Interviewer: The target is a DUF3168 domain-containing protein from Halomonas.

Target sequence: MITDFYYICSQSSELQALLNDSNNDIKIFPILAPQGTGYPYIKYQTISVTTYSLLAHDDVADQVRVQVDIFAKKYSDTTSIAKEIRKTFKDLAKVEFRFEDFDNTALVYRYSLEIQFIQDVDFT

Starting binder sequence: SSIEEALRRAEKLLEEAKDEKFREKLKEIIEALKNPDEDIDDRIGDALKASSQVDDEEIKRKFRELAQAIMEAQ

Designer: All structures and binding effects here are computed predictions, not measurements.

Interviewer: Gain, loss or no change from D46P in the binder?

Designer: A large predicted loss. Binder Asp46, in helix 3, only grazes target Tyr109, yet with proline the model cannot place the binder reliably. Proline lacks a backbone amide hydrogen and probably disrupts the helix. The starting design remains the running best.

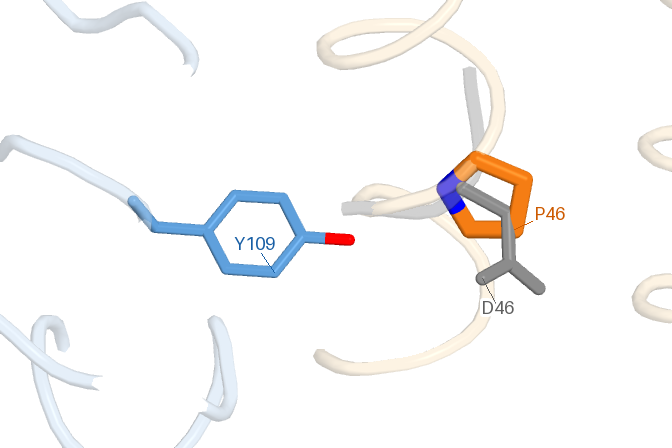
D46P near target Tyr109, with the old side chain gray, the new one orange and target residues blue. Only one of the repeated predictions is pictured each time, with dashes for its possible hydrogen bonds; the text follows the consensus of the predictions, so the two can differ.

Interviewer: Does the variant with G45L and Q53R bind less well than the running best?

Designer: Yes, it is predicted to bind far less well. In helix 3, the binder's Gly45 backbone hydrogen-bonds to target Tyr109, and its Gln53 to target Asn104. The variant has no dependable bound arrangement. Leucine may crowd glycine's spot, but the two effects cannot be separated.

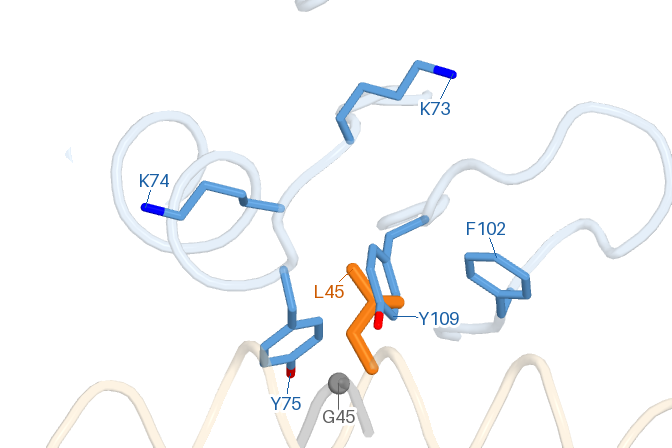
G45L laid onto the earlier pose, with target Tyr75, Phe102 and Tyr109.

Interviewer: Tell me plainly whether Q53S with M71F helps or harms binding.

Designer: It helps, in the prediction. Binder Ser53 only brushes target Asn104, giving up the hydrogen bond. In helix 4, Met71 hardly reached target Glu100, whereas Phe71 lies against target Thr79 and Lys83, whose carbon atoms can support a ring. The pose shifts: binder Leu48 gains target Asp101 and Tyr109, binder Gln68 gains target Phe97, and binder Asp42 loses its hydrogen bonds to target Ser76. Neither substitution is isolated, and both enter the running best.

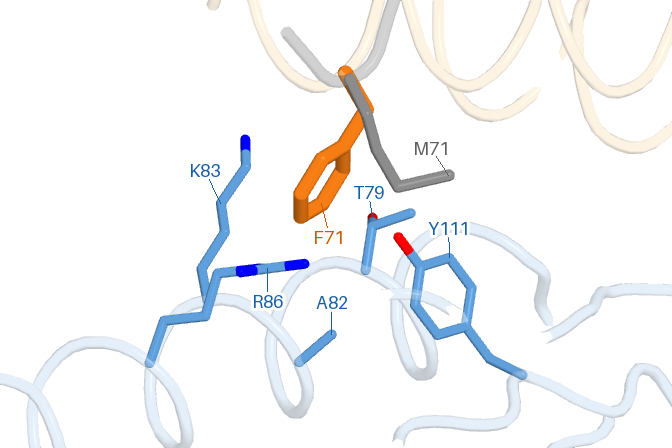
M71F with the old binder laid onto the new pose, near target Thr79, Ala82, Lys83 and Arg86.

Interviewer: What happens if we go with K49N and Q68E?

Designer: Predicted binding gets much weaker. Binder position 49, in helix 3, still touches target Phe102. In helix 4, Glu68 keeps glutamine's contact with target Phe97 and hydrogen bond to target Tyr111, adding a salt bridge to target Arg86. Binder Phe71 also reaches Tyr111. These contacts don't explain the loss.

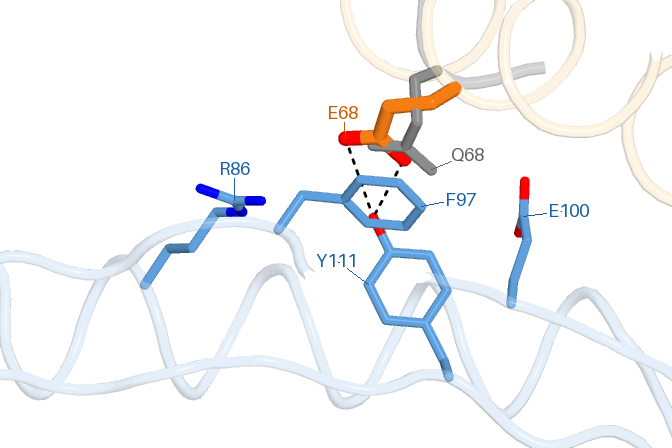
Q68E with target Arg86, Phe97, Glu100 and Tyr111.

Interviewer: What's your best estimate: does A67S strengthen, weaken or preserve binding?

Designer: It strengthens it, by this estimate. Binder Ala67, in helix 4, sits at the edge of contact with target Tyr75 and Glu100. Serine hydrogen-bonds to both, and binder Phe71 gains target Arg86. A hydroxyl apparently satisfies two polar partners while adding little bulk. A67S joins the running best.

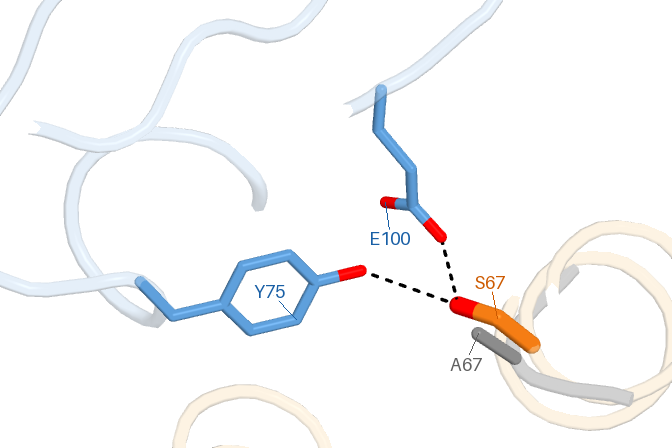
A67S with target Tyr75 and Glu100.

Interviewer: Gain, loss or no change from I44E?

Designer: A large computed loss. Binder Ile44, in helix 3, rests against target Tyr75. Glutamate keeps that contact and adds a hydrogen bond, but brings negative charge near target Glu100. Despite some new contacts elsewhere, binder Ser67 loses both hydrogen bonds and binder Gln68 leaves target Phe97. Repulsion plausibly unsettles this patch.

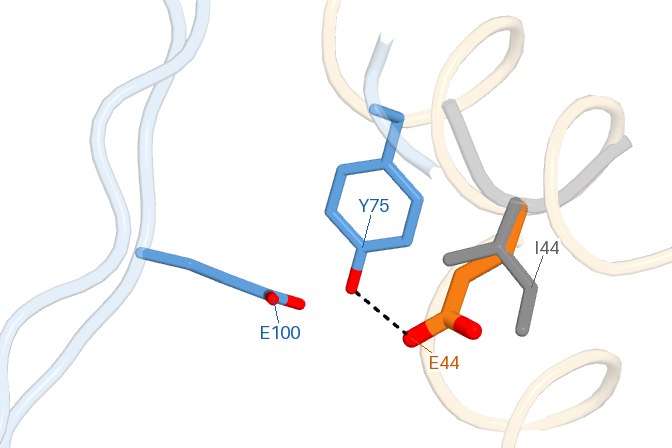
I44E with target Tyr75 and Glu100.

Interviewer: Does the K49P variant bind less well than the running best?

Designer: Yes, less well, as modelled. Proline still touches target Phe102, but binder Leu48 loses target Asp101, and binder Ser52 loses its hydrogen bond to target Asn104. That suggests a distorted helix 3.

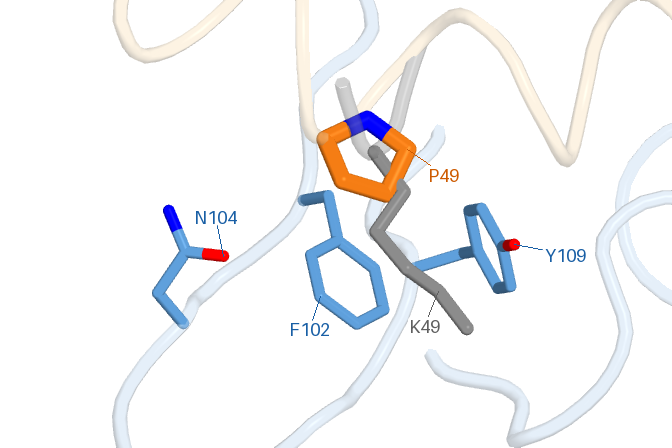
K49P with target Phe102, Asn104 and Tyr109.

Interviewer: Does combining I44E and K49P help or harm?

Designer: It harms predicted binding severely. The binder's Ile44 and Lys49 meet target Tyr75 and Phe102 respectively, and replacing both leaves no trustworthy pose. That fits each substitution hurting alone.

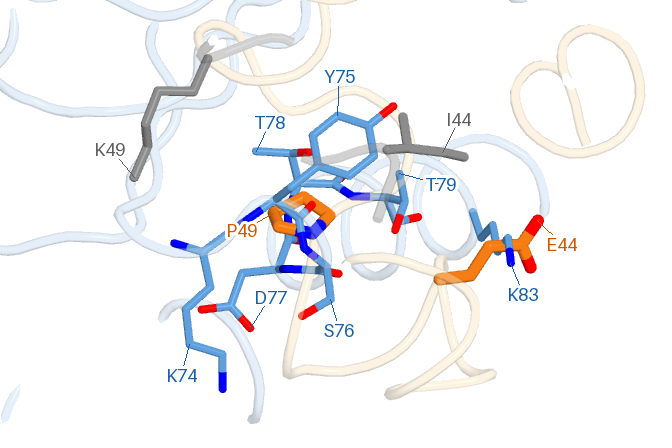
I44E and K49P laid onto the earlier pose, with target Tyr75, Ser76 and Thr79.

Interviewer: What happens to binding with Q68R?

Designer: It is expected to get weaker. Binder Arg68 retains the contact with target Phe97 and the hydrogen bond to target Tyr111, lies against that tyrosine, and forms a salt bridge with target Glu100. However, binder Phe71 loses target Arg86. The longer side chain may disturb its neighbour's fit.

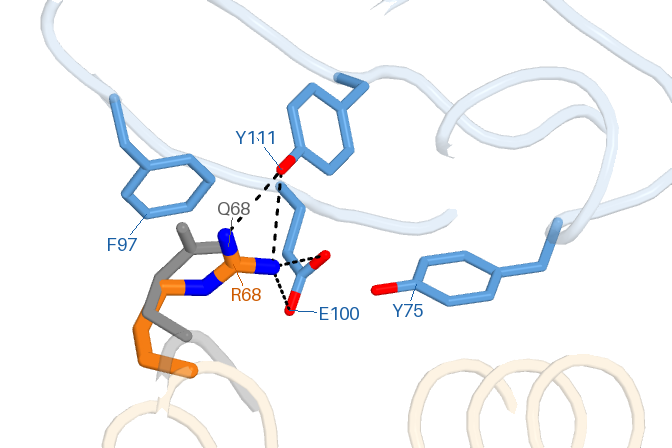
Q68R with target Tyr75, Phe97, Glu100 and Tyr111.

Interviewer: Would you estimate that S52K with S53E strengthens, weakens or preserves binding?

Designer: It preserves it, by this estimate. In helix 3, binder Lys52 trades serine's hydrogen bond to target Asn104 for a salt bridge with target Asp101 and a hydrogen bond to target Phe102's backbone. Binder Lys49 gains target Tyr109, while position 53 makes no lasting contact either way. Neither substitution is kept.

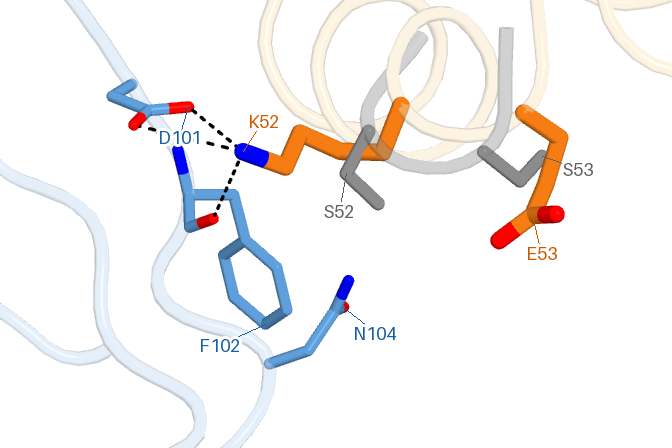
S52K and S53E with target Asp101, Phe102 and Asn104.

Interviewer: And S52K alone: gain, loss or no change?

Designer: Essentially no predicted change. Binder Lys52 again pairs with target Asp101 instead of Asn104, and binder Lys49 again reaches target Tyr109. One polar contact seems to compensate for the other, and S53E apparently mattered little. Ser52 stays.

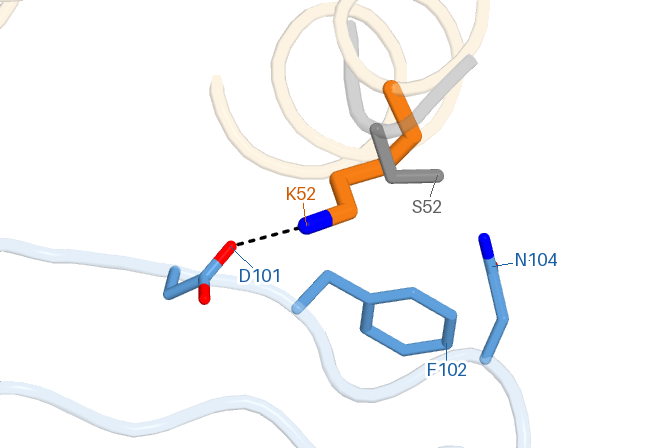
S52K with target Asp101, Phe102 and Asn104.

Interviewer: Does the Q74N variant bind less well than the running best?

Designer: No, about as well in the model. The binder's last residue sits in a loop and only skims target Lys83 with either amide, so shortening it probably changes little. Gln74 stays.

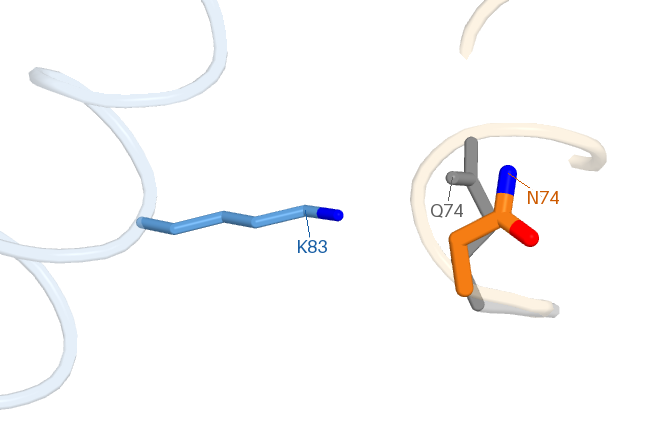
Q74N with target Lys83.

Interviewer: Plainly, does Q68M help or harm?

Designer: It harms predicted binding greatly. Binder Met68 still lies against target Phe97 but loses the hydrogen bond to target Tyr111. That bond may matter, though it cannot be everything, since the glutamate and arginine variants kept it and also fared worse.

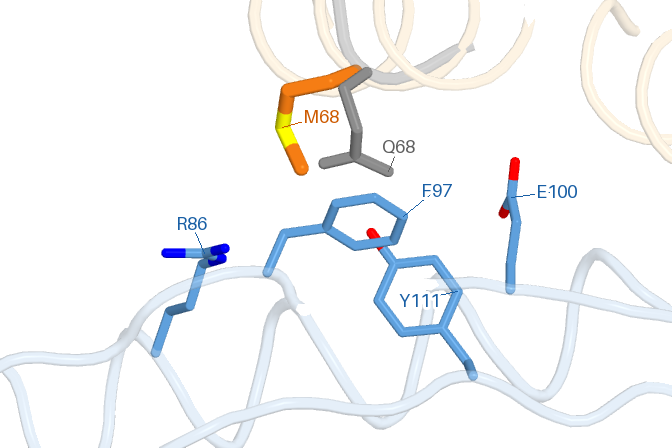
Q68M with target Arg86, Phe97, Glu100 and Tyr111.

Interviewer: What happens if we go with G45A and S52V?

Designer: Computed binding gets weaker. Binder Ala45 touches target Tyr75 and Tyr109, but glycine's backbone hydrogen bond disappears. Binder Val52 exchanges the hydrogen bond to target Asn104 for contact with target Phe102. Binder Lys49 gains Tyr109, and binder Leu48 loses target Asp101. The added nonpolar contact may not repay two lost hydrogen bonds, though neither substitution can be singled out.

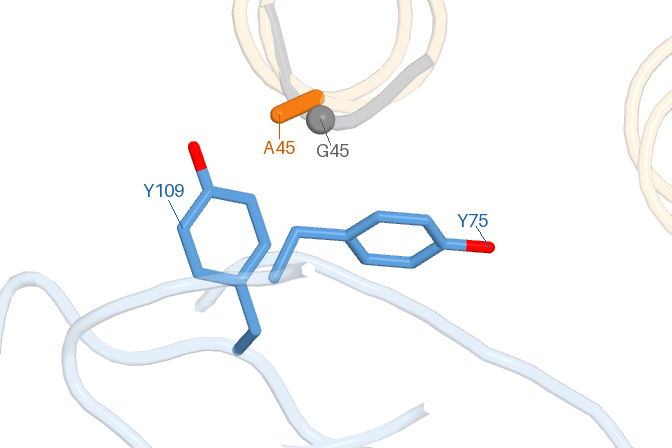
G45A with target Tyr75 and Tyr109.

Interviewer: By your best estimate, does R64Y strengthen, weaken or preserve binding?

Designer: It preserves it, by this estimate. Binder Arg64, in helix 4, leans on target Glu100. Tyrosine keeps that contact, hydrogen-bonds to Glu100's backbone and reaches target Phe97 and Phe99, while binder Lys49 gains target Tyr109. The contacts don't reveal why this brings no benefit. Arg64 stays.

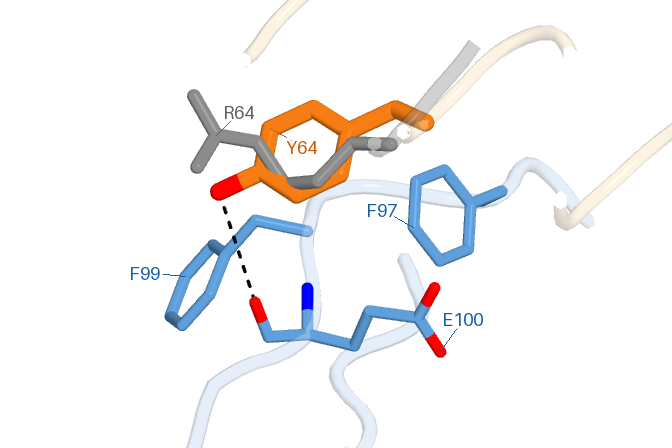
R64Y with target Phe97, Phe99 and Glu100.

Interviewer: Gain, loss or no change from K49R?

Designer: No real change is predicted. Binder Arg49 lies against target Phe102 as lysine does, presumably because both offer a long carbon stem to the ring. Lys49 stays.

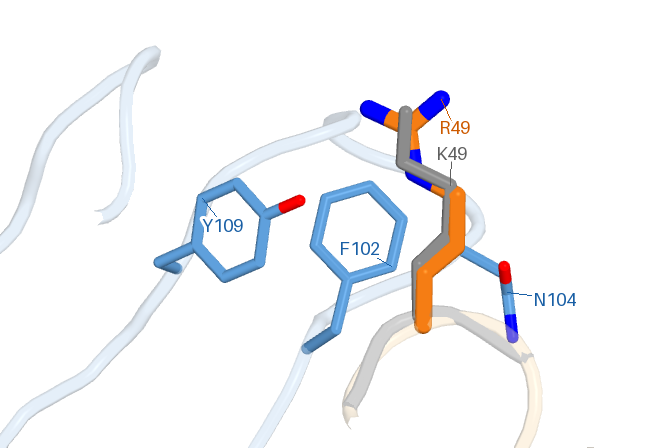
K49R with target Phe102, Asn104 and Tyr109.

Interviewer: Does the variant with G45D and F71M bind less well than the running best?

Designer: Yes, far less well by prediction, with no reliable placement on the target. Aspartate adds bulk and charge where binder Gly45 meets target Tyr109. Methionine removes the binder ring nestled among target Thr79, Ala82, Lys83 and Arg86. Either could contribute.

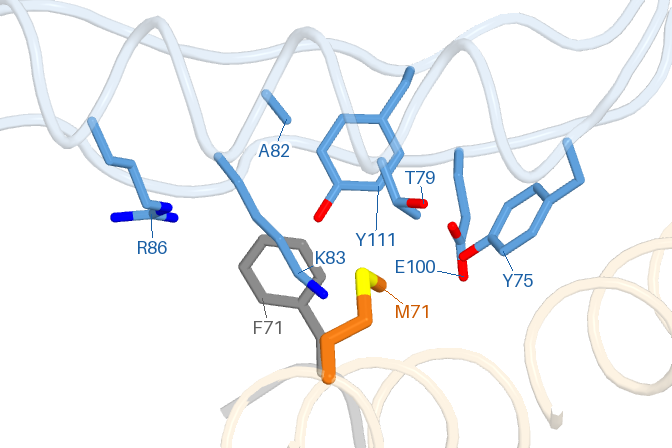
F71M laid onto the earlier pose, with target Thr79, Ala82, Lys83 and Arg86.

Interviewer: Which design is best overall?

Designer: The one carrying Q53S, A67S and M71F. Its modelled interface is confident, and it is predicted to bind far better than the start.

Final binder sequence: SSIEEALRRAEKLLEEAKDEKFREKLKEIIEALKNPDEDIDDRIGDALKASSSVDDEEIKRKFRELSQAIFEAQ

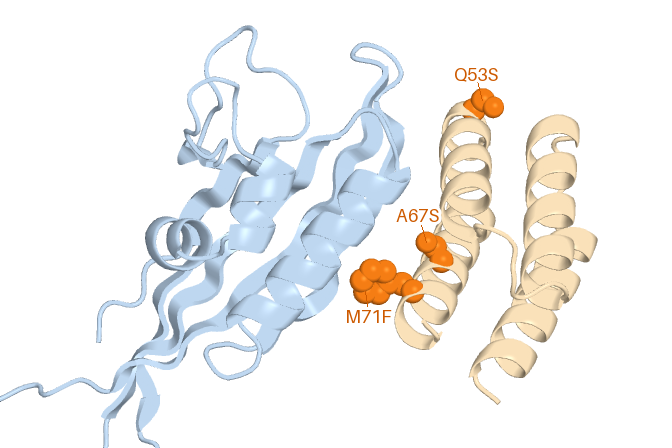
The final complex, with the target pale blue, the binder pale orange and side chains that differ from the start as orange spheres.

Interviewer: What does this target want from a binder?

Designer: The predictions favor two intact helices. On binder helix 3, they favor nonpolar Ile44 and Leu48 against target Tyr75, a long lysine or arginine at 49 against target Phe102, and serine or lysine at 52 for a polar contact. Gly45 beside target Tyr109 also looks preferred, although it was only replaced alongside other substitutions. Binder Asp41 hydrogen-bonds to target Thr79 but was never varied.

On binder helix 4, they favor a small hydroxyl at 67 for target Tyr75 and Glu100, and neutral, polar Gln68 between target Phe97 and Tyr111. The favored design also sets Phe71 against the target helix spanning Thr79 to Arg86. Binder positions 53, 64 and 74 tolerate some change.

They disfavor proline in helix 3, negative charge at 44, and probably any added bulk at 45. Extra contacts or a new salt bridge do not by themselves improve predicted binding.